# Substitutions in a minibinder against a NIPSNAP domain-containing protein

The target was a NIPSNAP domain-containing protein from Chloroflexota.

Target sequence: MIYEERRTLAHSKSTNDYLQFCQMERLPELRTLGADPLALLSGLIGDPANQYLQVTGFEDISAWQSAQEKVSPSAHGMVVEESVRLLRPIASRPKPQVPQEDQRAVYGYRRFVINPADLPDFVNSSQNGIWPRIESQGACILGLWSTVATTQPMEILLLTGYHSPTHWEQTRVTSSEQTDVDQELRQQESPLRNRRMDISEKTWVRLMQAHWD

Starting binder sequence: MSEYEKEIEAIEAELEEFIDDPPSDEVIALLVKIYRVDLRAIAAGEPIEGDVVDFEGKRYERLKRKNDN

Predicted starting complex, target first:
């Protein structure tokens, strides 16, 4: 599976029209072409509401290329700017389809910049350190990817689902409002979280609202 | 000025220490704190002018107005 990350800034007056275009035209067209629309997100905290993110799975790069030739390029003049990246999954997530019980209302759109040599430690720290603890608190990992093109430094995308911005805050290790957390999970997390922090040259997050079918 | 407005002003004063473009993780956390105050105000029947759940433009805009003065 290859994934397309499509970031689109719609005209502010077209925010709702662009959402409707995605739901009624773009996503159905992609499904007809055999693609798998994984997520449609819009800015909530840190990005404006007219900032969109669409993540779509394709069987391979040939399937992606064929879809580009067939999908209508027109967003009916609603787009201010748009960027596209091809991504490959680097961990046990994403799964091919997101079960309804794993869907969340809010997503942390987080990026990391690392040295490529540290990729195994990054994946291990996430899967065996941080993710078990935040999933015990009701978060749900949507996916972890790197760019298909090899780069130095390497960029990583993480999408993590939360029930709300409040829930996101409650899962911060510094939160005074953490609910029941298994102390063995916190102990297992601590050295791996420190390792992931140490190997991350840069990281930043935006909270985005999800639009599920 | 309501107690909720006073809470938000205190958080906005902390935000003035951060002149980030784009916002850092610390700024995102402070924006989430504002979001939570607005929800409490709504639940108490004392909504503050502006829509917190769609607030990015309004909070960003409010912050910019303070910085422009």
């Amino acid at each position: 599976m290859i994934y397309e990350e499509r970031r689109t800034l719609a005209h502010s007056k077209s925010t709702n029209d662009y959402l409707q275009f995605c739901q009624m035209e773009r996503l159905p067209e992609l499904r007809t072409l055999g693609a798998d629309p994984l997520a449609l997100l819009s800015g909530l905290i840190g990005d404006p509401a007219n900032q969109y993110l669409q993540v779509t799975g394709f069987e391979d790069i040939s399937a992606w290329q064929s879809a580009q030739e067939k999908v209508s390029p027109s967003a009916h003049g609603m787009v201010v700017e748009e960027s596209v990246r091809l991504l490959r999954p680097i961990a046990s997530r994403p799964k091919p389809q997101v079960p309804q019980e794993d869907q969340r209302a809010v997503y942390g759109y987080r990026r990391f910049v690392i040295n490529p040599a540290d990729l195994p430690d990054f994946v291990n720290s996430s899967q065996n350190g941080i993710w078990p603890r935040i999933e015990s608190q009701g978060a749900c990992i949507l996916g972890l990817w790197s760019t298909v093109a090899t780069t130095q430094p390497m960029e990583i995308l993480l999408l993590t689902g939360y029930h709300s911005p409040t829930h996101w805050e409650q899962t911060r290790v510094t939160s005074s409002e953490q609910t029941d957390v298994d102390q063995e999970l916190r102990q297992q997390e601590s050295p791996l979280r420190n390792r992931r922090m140490d190997i991350s040259e840069k990281t930043w997050v935006r909270l985005m609202q999800a639009h599920w079918d | 000025m309501s107690e909720y407005e006073k809470e938000i002003e205190a958080i906005e004063a902390e935000l003035e220490e951060f002149i980030d473009d784009p916002p850092s993780d610390e700024v995102i956390a402070l924006l989430v704190k504002i979001y939570r105050v607005d929800l409490r105000a709504i639940a108490a029947g004392e909504p503050i002018e502006g829509d917190v759940v769609d607030f990015e433009g309004k909070r960003y805009e409010r912050l910019k107005r303070k910085n422009d003065n």

All structures and outcomes here were computed rather than measured, so the effects are plausible predictions that remain untested.

1. Changing Leu31 to Tyr, in the binder's second helix, had an essentially neutral predicted effect. Both side chains rested against the target's Ile45, suggesting that the ring was accommodated but added little. The starting sequence remained the working design.

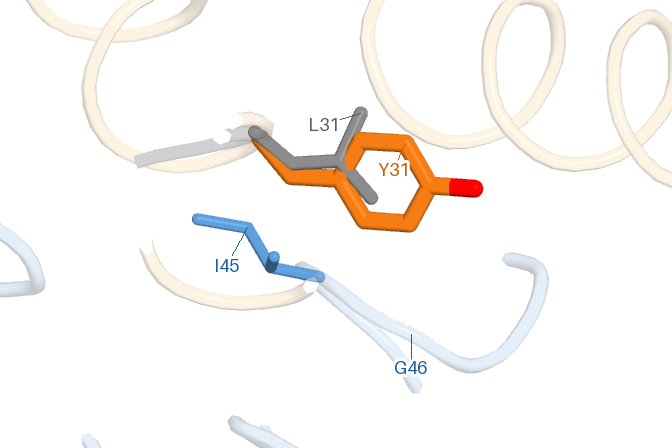
Leu31 to Tyr beside target Ile45 and Gly46, with the old side chain in gray, the new one in orange and target residues in blue. In every panel, a dashed line is a polar contact in that particular model; the text goes by what most predictions agree on, which may be fewer bonds.

2. For Arg36 to Gly, farther along that helix, the predicted effect was strongly negative. Arginine had lain against target Thr166 and formed salt bridges with target Glu169 and Glu177, whereas the mutant could not be placed reliably. Glycine has no side chain and tends to loosen helices, either of which may have mattered.

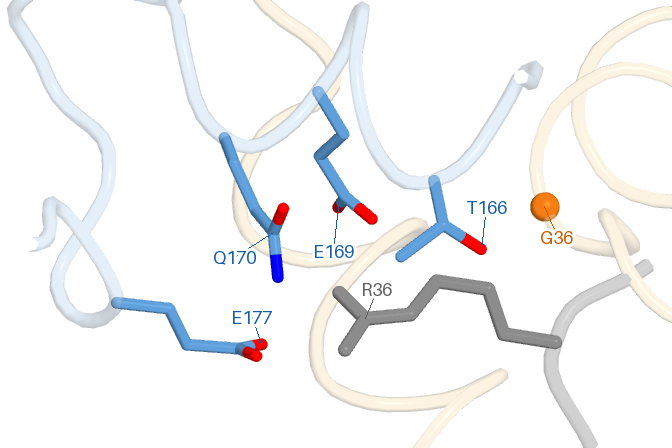
Arg36 to Gly, laid onto the earlier design's pose, near target Thr166, Glu169 and Glu177.

3. Asp25 to Tyr, early in the second helix, had a negative predicted effect. Aspartate's salt bridge with target Arg110 gave way to packing against that arginine and the target's Trp168 and Val205. The broader contact apparently did not repay the loss of a complementary charge.

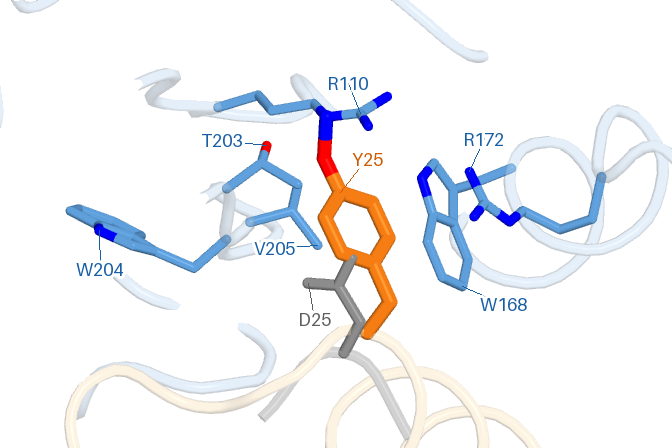
Asp25 to Tyr among target residues including Arg110, Trp168 and Val205.

4. This mutant combined Arg36 to Glu with Glu56 to Ile, in the third helix, and the predicted effect was positive. Glu36 gave up arginine's salt bridges but stayed against target Thr166 and hydrogen-bonded to it. Glu56 had only grazed target Leu44 and Asp47, while Ile56 found a nonpolar partner in target Ile45. The binder also shifted, bringing its Val53 onto target Ala49 and taking its Val32 off target Glu169. Neither substitution could be credited alone, and both entered the working design.

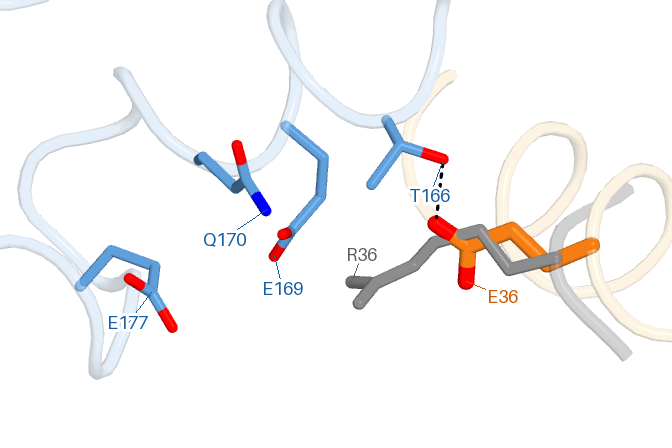
Arg36 to Glu with target Thr166, Glu169, Gln170 and Glu177.

5. A positive predicted effect followed from Pro23 to Glu, in the loop before the second helix. Proline had simply leaned on target Arg206, whereas glutamate formed a salt bridge with it, the likely source of the gain. Binder Tyr60 also acquired a hydrogen bond to that arginine, although binder Pro22 and Ile28 lost contact with target Trp204 and Ile45, respectively. Glu23 was carried forward.

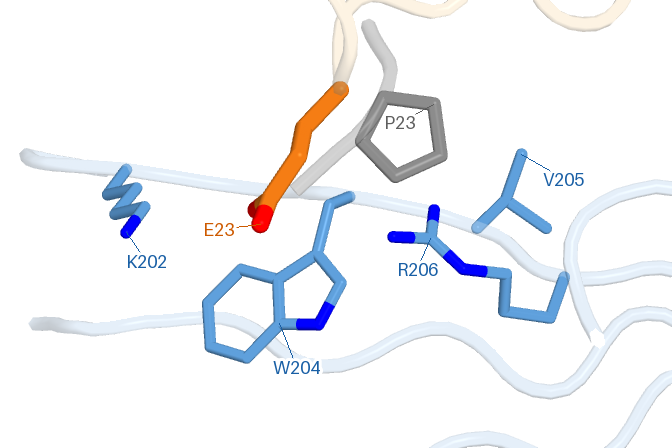
Pro23 to Glu near target Lys202, Trp204, Val205 and Arg206.

6. With Ile28 to Phe, in the second helix, the predicted effect was positive. Isoleucine had touched target Trp168, Val205 and Leu207. The ring kept the first two and reached target Ile45, Gly46 and Arg206, so it probably filled this largely nonpolar site better. Binder Glu23 settled against target Trp204, and binder Lys64 approached the similarly charged target Arg206. The binder's Ala29 left target Trp168, its Val32 left target Ile45, and its Tyr60 lost the hydrogen bond. Phe28 joined the working design.

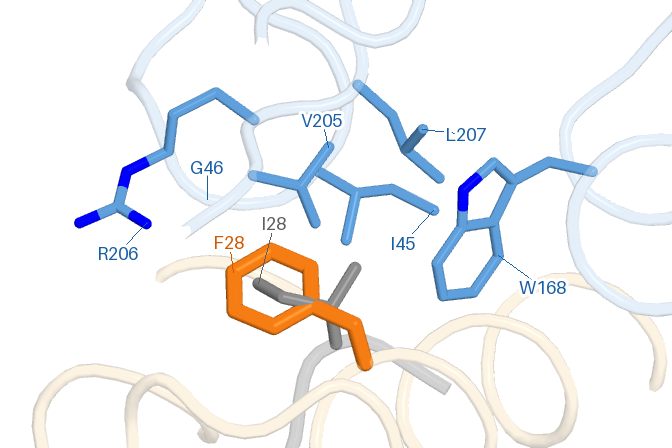
Ile28 to Phe amid target Ile45, Gly46, Trp168, Val205, Arg206 and Leu207.

7. Val53 to Tyr and Ile56 to Tyr, made together in the third helix, had a strongly negative predicted effect. Position 53 kept target Leu44 but lost target Ala49, and position 56 traded packing on target Ile45 for a glancing contact with target Gly46. Binder Lys64 also moved away from target Arg206. The rings may have been too bulky for this helix to sit closely, though their separate effects were unknown.

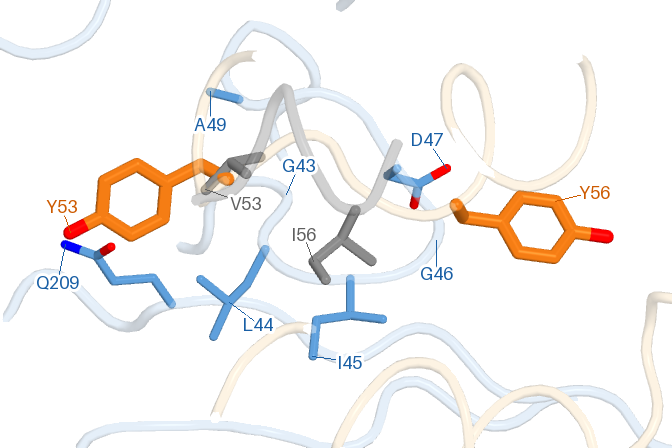
Val53 to Tyr and Ile56 to Tyr beside target residues including Leu44, Ile45, Gly46 and Ala49.

8. Pairing Glu23 to Trp with Asp25 to Glu gave a large negative predicted effect. In the working design, Glu23 lay against target Trp204 and paired with target Arg206, while Asp25 touched target Trp168 and formed salt bridges with target Arg110 and Arg172. No dependable arrangement emerged for the mutant. Removing one acid, lengthening the other, or both could have upset the charge pairing.

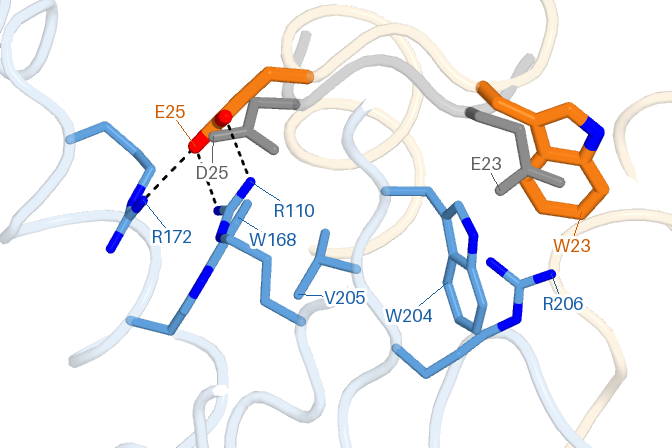
Glu23 to Trp and Asp25 to Glu with target residues including Arg110, Arg172, Trp204 and Arg206.

9. When Phe28 to Tyr accompanied Glu36 to Asp, the predicted effect was strongly negative. Tyr28 retained most of phenylalanine's contacts but hydrogen-bonded to target Arg206 instead of packing against it. The shorter Asp36 kept the hydrogen bond to target Thr166 without the packing, and binder Val53 lost target Ala49. A poorly accommodated hydroxyl or a shortened reach might have been responsible, but the pair left this unresolved.

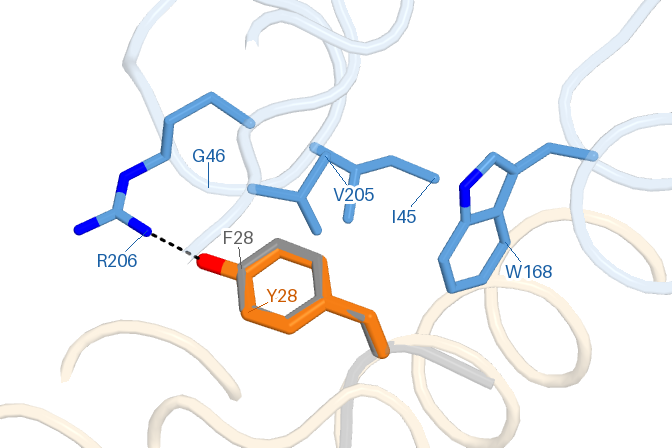
Phe28 to Tyr among target Ile45, Gly46, Trp168, Val205 and Arg206.

10. The predicted effect of Phe28 to Arg was strongly negative. Arginine still met target Trp168 and Val205, even hydrogen-bonding to the latter's backbone, but it lost the ring's other packing and placed a positive charge near target Arg206. Binder Tyr60 came off target Gly46, and binder Lys64 drew away from Arg206. Repulsion and poorer nonpolar coverage probably outweighed the new bond.

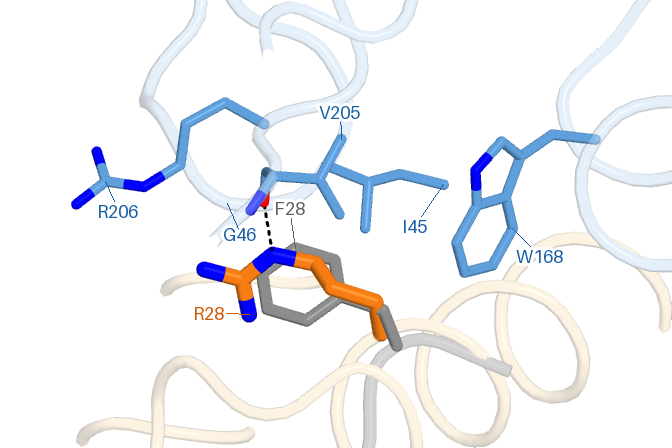
Phe28 to Arg near target Ile45, Gly46, Trp168, Val205 and Arg206.

11. Phe28 to Trp produced a large negative predicted effect. Tryptophan touched the same target residues as phenylalanine, and the only contact lost was between binder Tyr60 and target Gly46. The contacts hardly explained so large a drop, although the bigger ring may have fitted awkwardly.

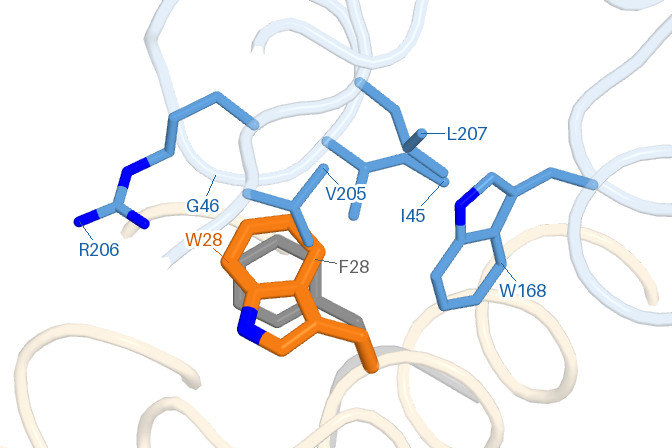
Phe28 to Trp with target Ile45, Gly46, Trp168, Val205, Arg206 and Leu207.

12. For Ile56 to Ser, the predicted effect was negative. Serine still reached target Ile45, but binder Val53 no longer rested on target Leu44. A small polar side chain presumably covered this hydrophobic patch less well than isoleucine, even with the same partner.

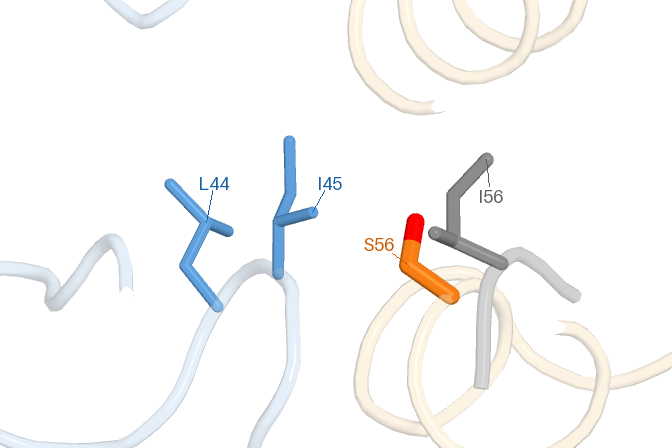
Ile56 to Ser beside target Leu44 and Ile45.

13. Changing Tyr35 to Ile, in the second helix, had a strongly negative predicted effect. Tyrosine had spanned target Ile45 and Pro165, and without it the binder's position became uncertain. Isoleucine is hydrophobic, but it may have lacked the length and flat face needed to join those two residues.

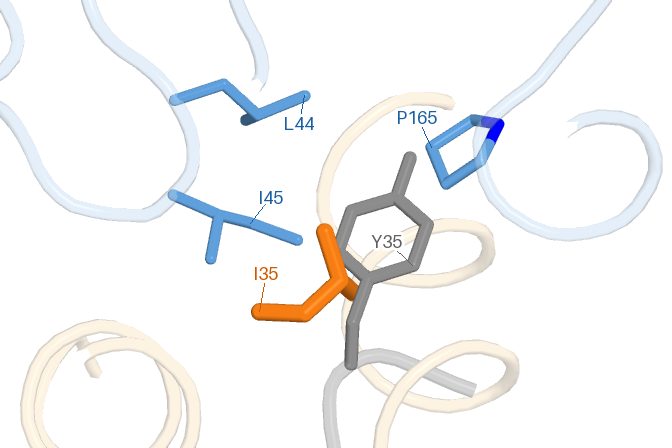
Tyr35 to Ile near target Leu44, Ile45 and Pro165.

14. Tyr60 to Thr, in the third helix, was strongly negative in its predicted effect. The ring had lain over target Gly46, which threonine scarcely reached. Binder Glu23 also lost its packing on target Trp204, as did binder Val53 on target Ala49. Glycine leaves the backbone accessible to a flat ring, and that fit may have steadied the wider interface.

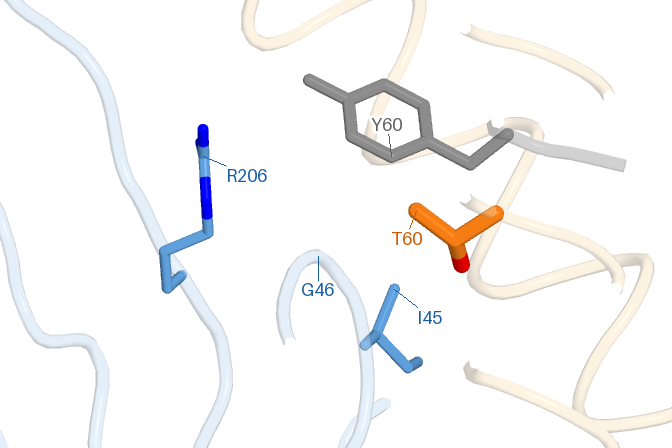
Tyr60 to Thr with target Ile45, Gly46 and Arg206.

15. Ala29 to Gly, in the second helix, left the prediction about unchanged. Both residues made only marginal contact with target Trp168 and Glu169, so the methyl group seemed to contribute little. The working design kept alanine.

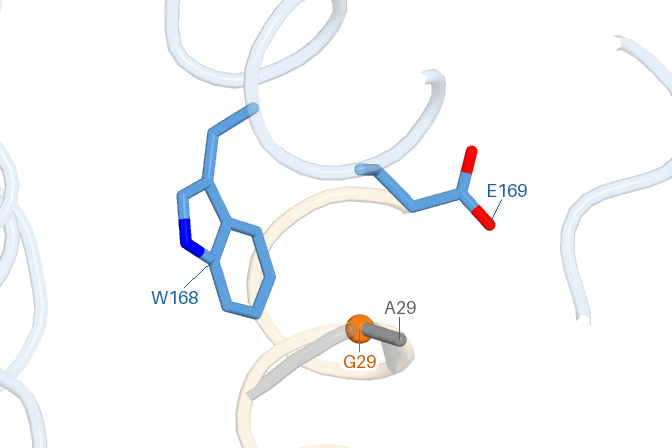
Ala29 to Gly beside target Trp168 and Glu169.

16. With Val32 to Ser, one helical turn farther on, the predicted effect was strongly negative. Valine had sat against target Pro165 and Trp168, while serine retained only the proline. New contacts from binder Lys33 to target Glu169 and binder Tyr35 to target Leu44 did not compensate, suggesting that nonpolar bulk beside Trp168 mattered more.

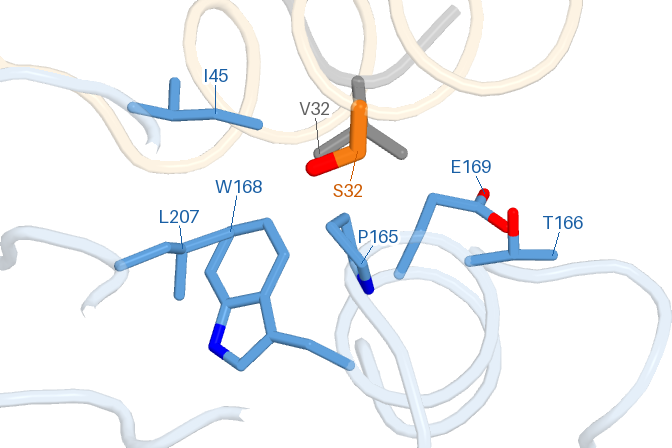
Val32 to Ser among target residues including Pro165, Trp168 and Glu169.

17. Combining Glu23 to Trp with Phe28 to Gln had a large negative predicted effect. Trp23 lay against target Gly46, Trp204 and Arg206 and made a main-chain hydrogen bond with target Val205, but the salt bridge was gone. Gln28 touched target Ile45, Trp168, Val205 and Leu207 and hydrogen-bonded to the Ile45 backbone, while giving up Gly46 and Arg206. Binder Ala29 regained target Trp168, and binder Lys64 left target Arg206. The new bonds apparently could not replace the charge pair and the phenyl ring together, though the share of each loss was unclear.

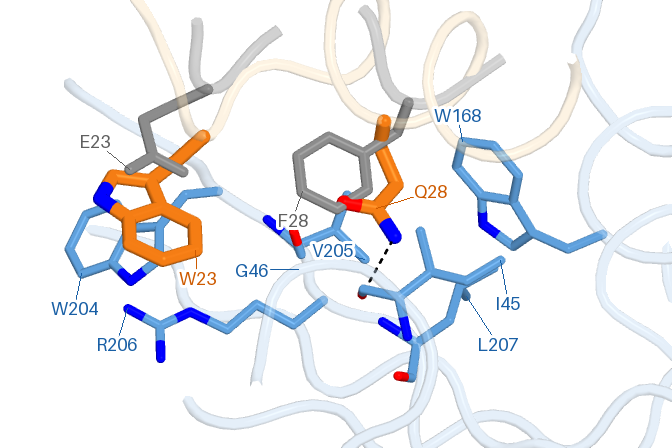
Glu23 to Trp and Phe28 to Gln near target residues including Ile45, Trp168, Trp204, Val205 and Arg206.

The best design overall was mutant 6, which carried Pro23 to Glu, Ile28 to Phe, Arg36 to Glu and Glu56 to Ile. Relative to the start, their combined predicted effect was strongly positive, and the interface was modelled with confidence.

Final binder sequence: MSEYEKEIEAIEAELEEFIDDPESDEVFALLVKIYEVDLRAIAAGEPIEGDVVDFIGKRYERLKRKNDN

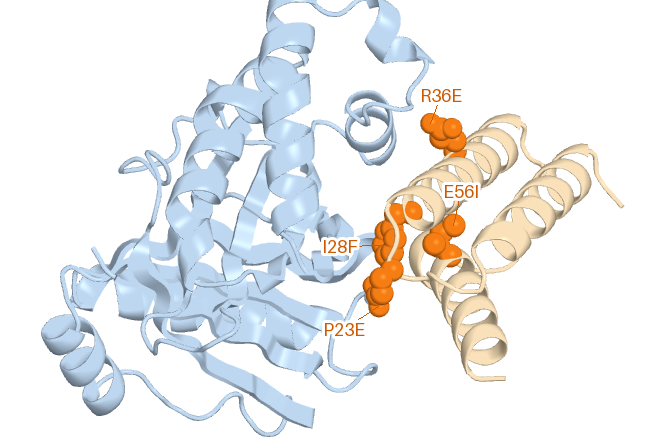
The whole final complex, with the target in pale blue, the binder in pale orange and side chains that differ from the start as orange spheres.

Against this target, the predictions favored a nonpolar core on the binder's second helix: Phe28 between target Ile45, Trp168 and Val205, Val32 against target Pro165 and Trp168, and Tyr35 across target Ile45 and Pro165. Beside it they favored acids facing the target's arginines, with Glu23 at Arg206 and Asp25 at Arg110 and Arg172. The binder's third helix did best with Tyr60 over target Gly46 and the aliphatic Val53 and Ile56 on target Leu44, Ile45 and Ala49. Binder Glu36 appeared to suit target Thr166, though its contribution was never isolated, and binder positions 29 and 31 tolerated the substitutions tried.

The predictions argued against glycine at binder position 36, aromatic residues in place of the arginine-facing acids, serine at 32 or 56, smaller replacements for Tyr35 or Tyr60, and paired tyrosines at 53 and 56. At position 28 they favored phenylalanine's particular size and character, with neither a larger ring nor a positive charge.